Mutating a minibinder against a Sphingomonas protein

The target is a short chain dehydrogenase-like proteobacteria domain-containing protein from Sphingomonas, possibly just one domain of it.

Target sequence: MNVSAAVETVFAGNSDVVVIEASGSCHEALSRIRASAARFALVIVGQEISPVDRAMILASVGPLAVELGPDRRIGALDIGAGARQADILETARFLVGAESTTGQVLAASA

Starting design, a 69-residue minibinder: SFVYLEIDGKKIRTDLDEFVFMVRKVGLTKKEAVNQHLFYLSIKFKMSEEELKEVEKILLKEVKKELSK

The two are predicted to dock like this:
């Protein structure tokens, strides 16, 4: 199973969470984040995205948290090479559930 | 477990389990973990630098105790 699909499955049916897999430009990712009304946006950054696009998206998470706050939270999961699915899911659940945080970029790596 | 703080009329509830996860599972230092929460507080409550420093001191002590047992 694709790791991003596994994360989406964990939060399926939870209307408070939108899972956004970053697959293109920073602009496209930001548009999806802003378009959603979900109280938490979980941004998934995997191995398929270019290093420049990855850097721009991750750098945007903090400023977006300021823009979306105090009503909405955002967090990013930066998936490294060889990351175990269990660790990825555990970190995703933490980002969503840690209600007293926002703007976090957390890595899951081997 | 939770820490309850009131600073300048602002009522703050902090979940220490979030810091334990950040330190033990993610590998952040205690200061880094507390800073994640301070960032949230700055957005949620628009706390001053002085207020954030006060909260930081309290939370670092509580996180240290929690990580000890």
């Amino acid at each position: 199973m694709n790791v991003s699909a596994a994360v989406e499955t964990v939060f399926a049916g939870n209307s408070d969470v939108v899972v956004i897999e970053a697959s293109g430009s920073c602009h496209e990712a930001l548009s999806r984040i802003r378009a959603s009304a979900a109280r938490f946006a979980l941004v998934i950054v995997g191995q398929e995205i270019s290093p420049v696009d990855r850097a721009m998206i991750l750098a945007s998470v903090g400023p977006l948290a300021v823009e979306l706050g105090p009503d909405r939270r955002i967090g990013a999961l930066d998936i490294g090479a060889g990351a175990r699915q269990a660790d990825i899911l555990e970190t995703a659940r933490f980002l969503v559930g840690a209600e007293s945080t926002t703007g976090q970029v957390l890595a899951a790596s081997a | 477990s939770f820490v309850y703080l009131e600073i300048d009329g602002k009522k703050i509830r902090t979940d220490l389990d979030e810091f334990v996860f950040m330190v033990r599972k993610v590998g952040l230092t205690k200061k880094e973990a507390v800073n994640q929460h301070l960032f949230y507080l700055s957005i949620k409550f628009k706390m001053s630098e002085e207020e954030l420093k006060e909260v930081e001191k309290i939370l670092l002590k509580e996180v240290k105790k929690e990580l000890s047992k």

The binder sits on the target by two helices. The first lies against the target helix carrying Glu90 and Phe94 and reaches strand residue Leu106. The second meets another target helix, around Ala65 and Val66, and both touch the target loop around Ser100. All structures here are computer models, and all binding outcomes are predictions drawn from them, not measurements. Mutations are always in the binder, and each mutant is compared with its parent, the best design so far.

Binder Glu18, in the first helix, rests against target Phe94 and Ala98 and hydrogen-bonds to Ser100 and the Glu99 backbone. Binder Tyr40, in the second, lies along target Ser100, Thr101 and Thr102. Does Glu18His/Tyr40His bind less well than the parent?

Result: Yes, it is predicted to bind less well. The model cannot place the mutant with confidence. Both mutations alter contacts with the same target loop, and either could be responsible.

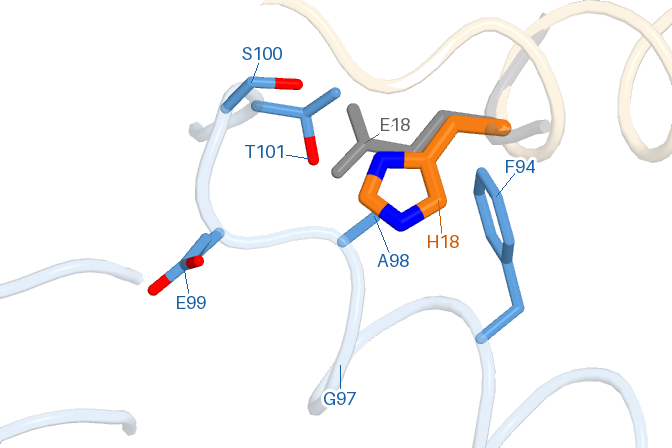
Glu18His near target Phe94, Glu99 and Ser100, with the old side chain gray, the new one orange and target residues blue. These views use one predicted model apiece and draw its polar contacts as dashes; only those that persist from model to model count as bonds in the text.

Tyr40Ile replaces only the ring lying along target Ser100 to Thr102. Is it true, as a colleague thinks, that this mutant binds more poorly?

Result: Yes, predicted binding is far poorer, and no reliable pose emerges. A short, branched isoleucine probably cannot cover the loop as tyrosine does.

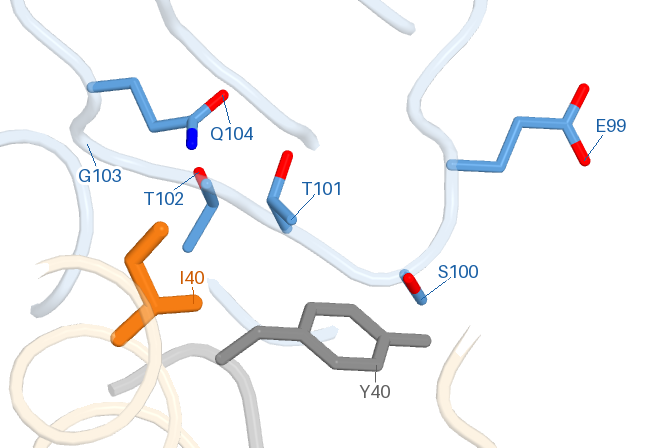
Tyr40Ile beside target Ser100, Thr101 and Thr102.

Also in the second helix, binder Phe39 nestles against target Gly62, Ala65, Val66 and Thr102, while binder Lys44 only grazes Pro70. Is Phe39Leu/Lys44Tyr an upgrade?

Result: No, a predicted downgrade, with an uncertain pose. Phe39 has more contact to lose, but this pair does not separate the two effects.

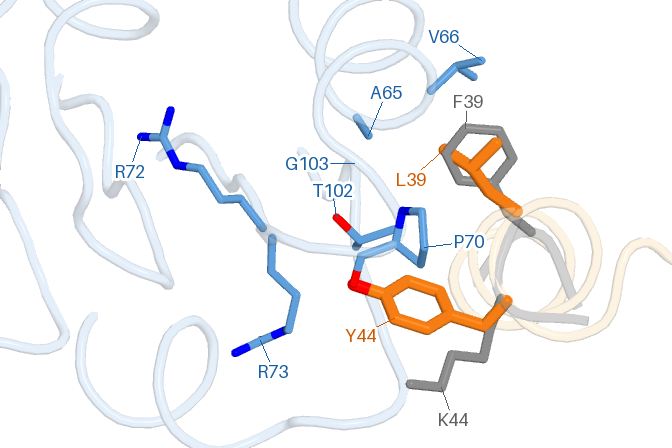
Phe39Leu/Lys44Tyr with target Ala65, Val66, Pro70 and Thr102.

Binder Phe21, in the first helix, leans on target Glu90 and Phe94. Does Phe21Leu improve binding?

Result: No, it makes predicted binding worse. Leucine still meets Phe94 but no longer Glu90, and binder Glu18 also loses touch with Phe94. The larger ring seems to cover this helix face better.

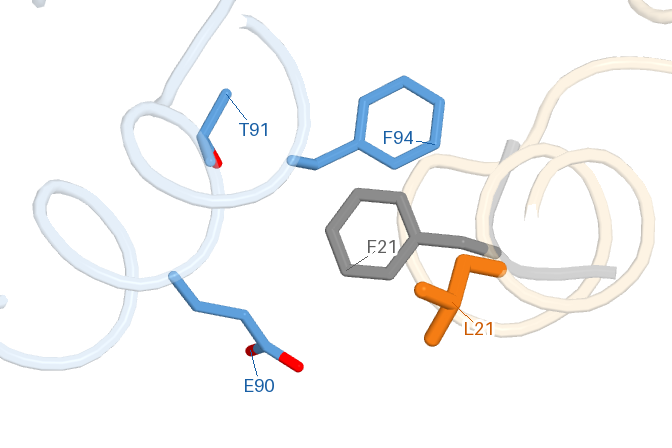
Phe21Leu beside target Glu90, Thr91 and Phe94.

One helical turn along, binder Lys25 forms a salt bridge with target Glu90. Does Lys25Arg tend to improve or spoil binding?

Result: It seems to do neither in the prediction. Arginine keeps the bridge and adds one to target Asp87, so either positive side chain appears to suit this acidic patch. The contacts do not explain why the addition brings no gain. The parent keeps lysine.

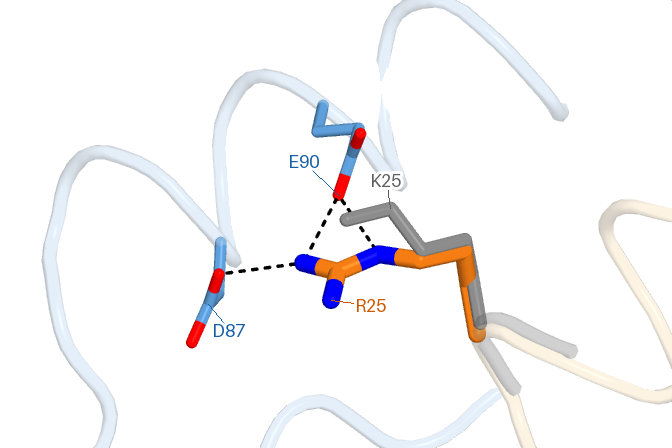
Lys25Arg with target Asp87 and Glu90.

Phe39Lys puts a flexible, charged chain where the ring meets target Gly62, Ala65, Val66 and Thr102. Does it make the binder less effective?

Result: Yes, it is modelled as less effective. Lysine hydrogen-bonds to the backbone of target Gly103 but gives up the ring's packing, probably a poor trade on this largely nonpolar surface.

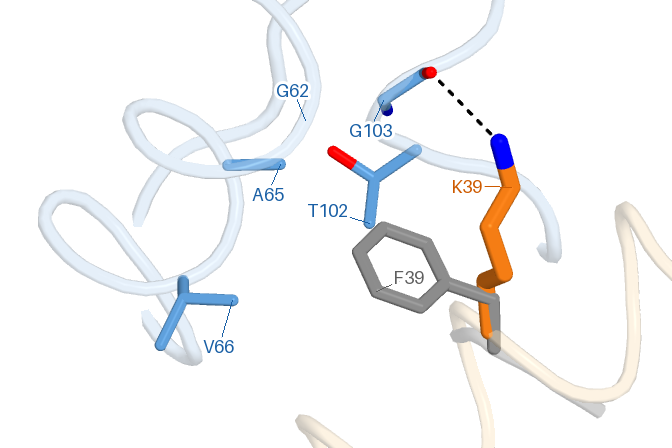
Phe39Lys among target Gly62, Ala65, Val66, Thr102 and Gly103.

Phe39Ile offers that same target surface a branched hydrocarbon in place of the ring. Does it bind less well than the parent?

Result: Yes, less well by prediction, and its placement is uncertain. Being hydrophobic appears insufficient here. Target glycine and alanine have little bulk, so the binder may need a broad side chain to fill the space.

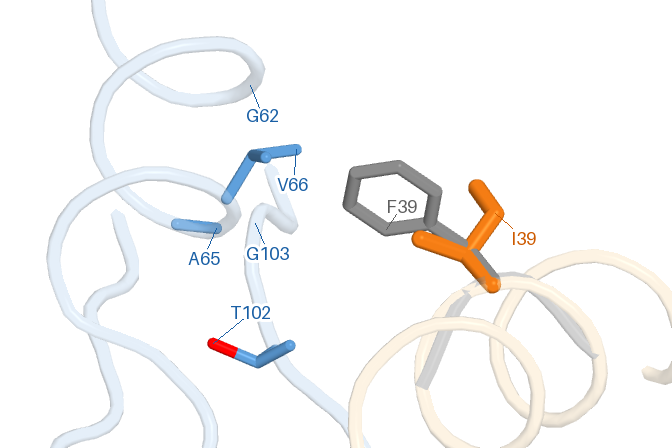
Phe39Ile near target Gly62, Ala65, Val66 and Thr102.

Binder His37, in the second helix, hydrogen-bonds to the side chain and backbone of target Ser100, and binder Phe21 rests on Glu90 and Phe94. Is my colleague right that Phe21Glu/His37Leu binds more poorly?

Result: Yes, computed binding is far poorer, with no dependable pose. Glutamate may be repelled by target Glu90, and leucine cannot make histidine's hydrogen bonds, but neither mutation is tested alone.

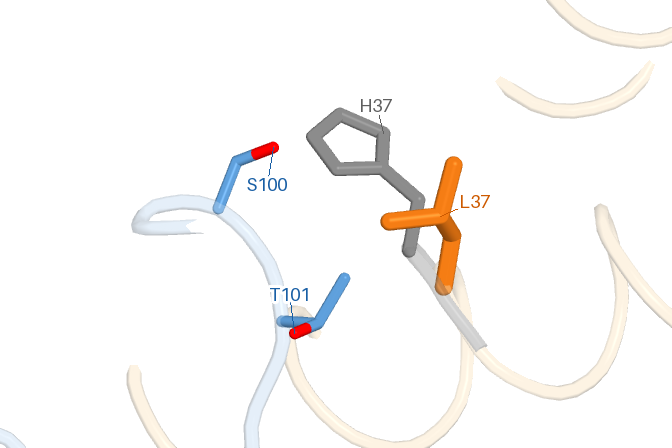
His37Leu near target Ser100 and Thr101, with the mutant laid onto the parent's pose.

Phe21Thr/Phe39Leu replaces both the ring on target Glu90 and Phe94 and the ring beside Ala65 and Val66. Is it an upgrade?

Result: No, a large predicted downgrade, and the model settles on no clear pose. Shrinking a packing residue on each helix plausibly loosens both sides of the interface, though their shares are unknown.

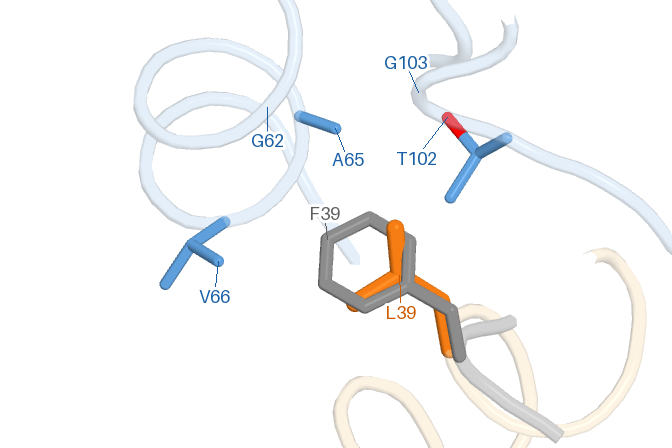
Phe39Leu near target Gly62, Ala65, Val66 and Thr102.

Binder Val26, at the end of the first helix, touches target Leu106. Does Val26Gln improve binding?

Result: Yes, predicted binding improves, and this mutant becomes the parent. Glutamine keeps the Leu106 contact and hydrogen-bonds to target Thr91 and the Ala107 backbone. Its longer chain probably helps by carrying an amide to polar groups that valine can neither reach nor bond with.

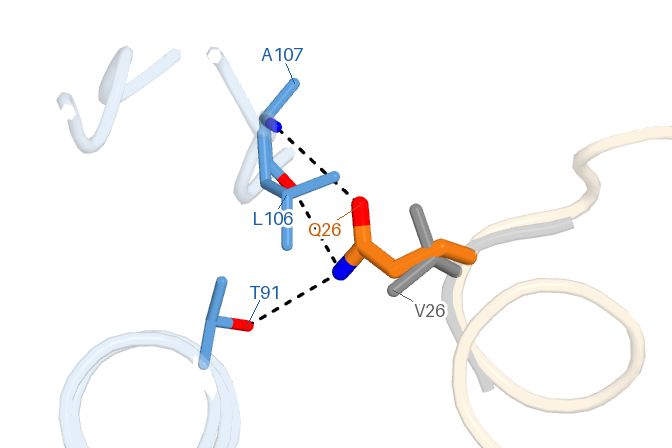
Val26Gln with target Thr91, Leu106 and Ala107.

In this parent, binder Glu18 still bonds to target Glu99 and Ser100, and binder Phe39 still sits against Ala65 and Val66. Does Glu18Pro/Phe39Arg tend to improve or spoil binding?

Result: It is expected to spoil it badly, and no trustworthy pose is found. Proline removes the carboxylate and may distort the helix, while arginine brings charge to a nonpolar patch. Either or both could account for the loss.

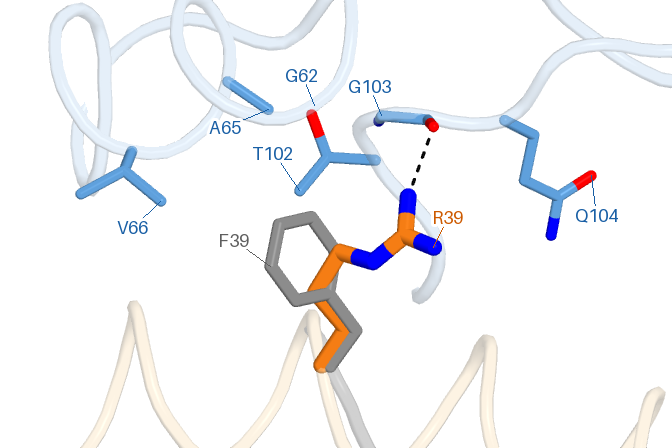
Phe39Arg near target Ala65, Val66, Thr102 and Gln104.

Binder Leu28, in the loop between the helices, just brushes target Leu106, and binder His37 now hydrogen-bonds only to the Ser100 backbone. Does Leu28Tyr/His37Phe make the binder less effective?

Result: No, it is predicted to be more effective, and both mutations join Val26Gln in the parent. Tyr28 lies against target Leu106 and hydrogen-bonds to Gln104, while Phe37 rests on Ser100. Elsewhere, binder Thr14 gains a hydrogen bond to Ser100 and binder Gln36 one to the Thr102 backbone, though Gln26 loses its bond to Thr91. The rings may fill out the interface, but neither can be credited alone.

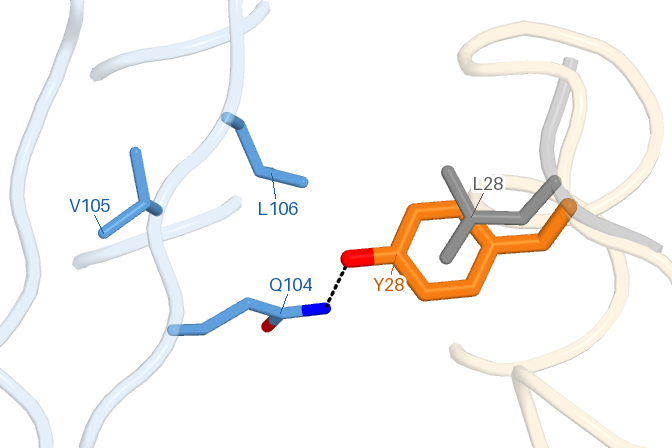
Leu28Tyr beside target Gln104, Val105 and Leu106.

Phe39Leu, now on its own, replaces the ring against target Gly62, Ala65, Val66 and Thr102. Does it bind less well than the parent?

Result: Yes, far less well in the model. Leucine only skims Thr102, and binder Gln36 loses its bond to that residue's backbone. Like isoleucine and lysine, leucine seems unable to fill the space the ring occupies.

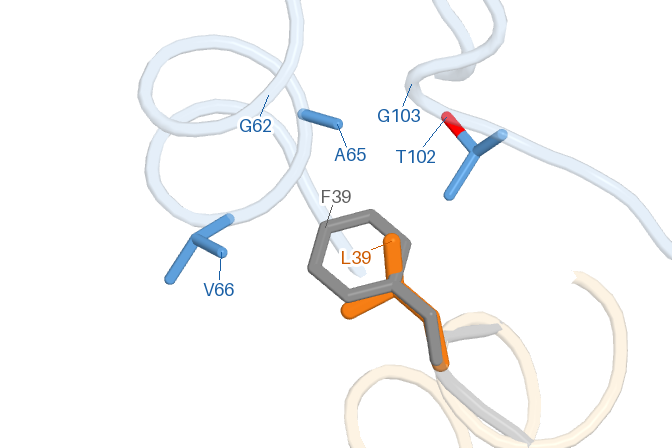
Phe39Leu with target Gly62, Ala65, Val66 and Thr102.

Binder Ile43, a turn beyond Phe39, contacts target Ala65, Val66 and Gly69, sharing the first two with that ring. Is it true, as my colleague suspects, that Phe39Leu/Ile43Val binds more poorly?

Result: Yes, predicted binding is much poorer. Leu39 makes only glancing contact with target Val66, Thr102 and Gly103, Val43 loses Ala65, and the Gln36 bond goes again. Phe39Leu alone already brings a large loss, so valine's own effect is unclear.

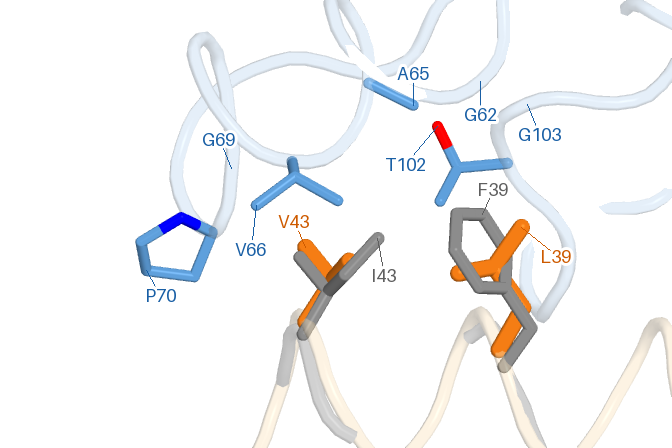
Phe39Leu/Ile43Val with target Ala65, Val66, Gly69 and Thr102.

Binder Glu18 retains its contacts with target Phe94, Ala98, Glu99 and Ser100, and binder Tyr40 here rests on Ser100 and Thr101. Is Glu18Asn/Tyr40Gln an upgrade?

Result: No, a steep predicted downgrade, without a convincing pose. Both replacements can hydrogen-bond, but asparagine is shorter and uncharged, and glutamine has no ring. Polarity alone seems not to satisfy this loop, though the blame cannot be divided.

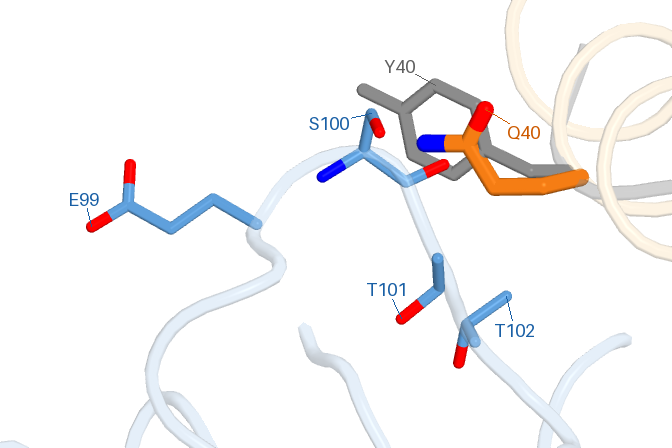
Tyr40Gln near target Glu99, Ser100, Thr101 and Thr102.

Binder Phe19, in the first helix, has no consistent contact with the target. Does Phe19Ala improve binding?

Result: Yes, modelled binding improves, and the parent takes on Ala19. Alanine makes no lasting contact either, but its neighbours change. Binder Glu18 now also packs against target Ser100 and bonds to its backbone, and the backbone of binder Asp15 bonds to Ser100. The Thr14 and Gln36 hydrogen bonds disappear, as does Ile43's contact with Ala65. Removing the bulky ring may let the binder settle differently against the loop, an indirect effect that the contacts only partly explain.

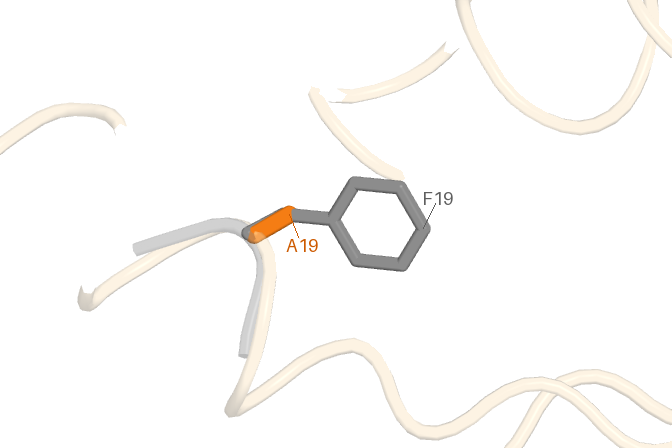
Phe19Ala, with no target residue close enough to be drawn.

Binder Glu18 now lies against target Phe94, Ala98 and Ser100, bonding to the Ser100 side chain and the Glu99 and Ser100 backbone. Does Glu18Ala tend to improve or spoil binding?

Result: It is predicted to spoil it. Alanine keeps only the Phe94 contact, and binder Tyr40 loses its contacts with target Pro70, Arg73 and Glu99. A new bond from the binder's Arg13 backbone to Ser100 and renewed Ile43 contact with Ala65 do not make up for this. The carboxylate probably anchors the binder to the loop.

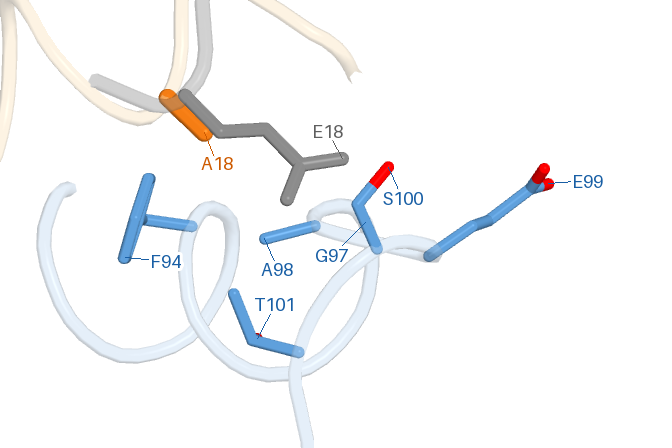
Glu18Ala near target Phe94, Ala98, Glu99 and Ser100.

In this parent, binder Tyr40 hydrogen-bonds to the target's Pro70 backbone and lies against Arg73 and Glu99 through Thr102. Does Tyr40Trp make the binder less effective?

Result: Yes, less effective according to the prediction. Tryptophan still covers the loop and bonds to the Glu99 backbone, but it loses Pro70 and Arg73, and binder Lys44 also leaves Pro70. Since smaller replacements fare poorly too, tyrosine's particular shape and hydroxyl probably matter more than bulk.

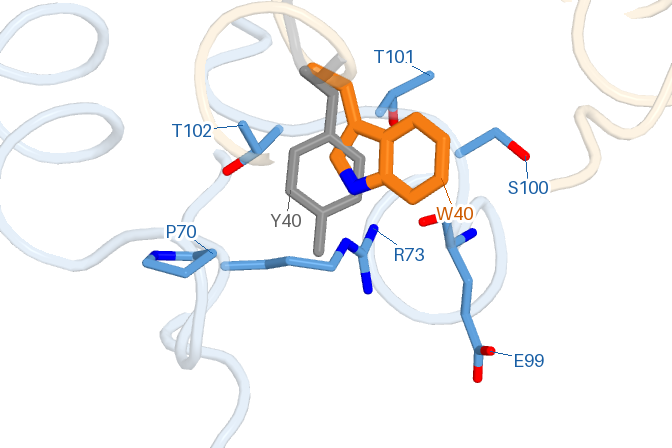
Tyr40Trp with target Pro70, Arg73 and Glu99 to Thr102.

The best design overall is Phe19Ala/Val26Gln/Leu28Tyr/His37Phe. It is predicted to bind far better than the start, and its interface is modelled with confidence.

Final sequence: SFVYLEIDGKKIRTDLDEAVFMVRKQGYTKKEAVNQFLFYLSIKFKMSEEELKEVEKILLKEVKKELSK

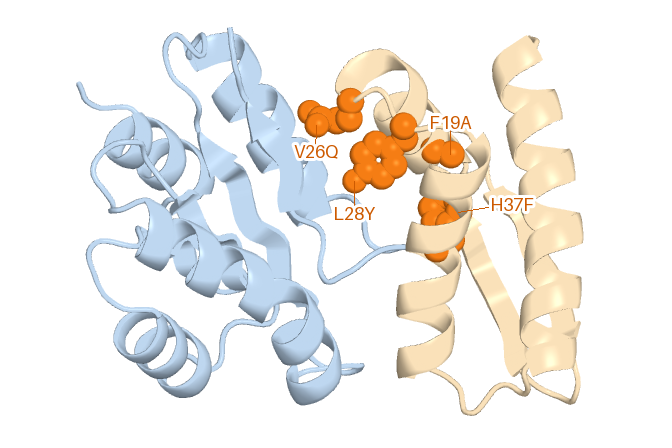
The whole final complex, with the target pale blue, the binder pale orange and side chains that differ from the start as orange spheres.

The predictions favor a binder that holds the target's Glu99 to Thr102 loop while covering the helices on either side. At the loop, they favor glutamate at binder position 18 for hydrogen bonds and tyrosine at 40, which also reaches target Pro70. On the helices, they favor phenylalanine at 39 against target Gly62, Ala65 and Val66, phenylalanine at 21 against Glu90 and Phe94, and either lysine or arginine at 25 facing Glu90.

Glutamine at binder position 26 suits the target strand at Leu106 and Ala107. Tyrosine at 28 and phenylalanine at 37 are favored as a pair, and a small alanine is preferred to phenylalanine at 19, away from direct contact. The changes to avoid, on these predictions, are aliphatic or charged residues at 39, leucine at 21, loss of the carboxylate at 18, and either a smaller side chain or tryptophan at 40.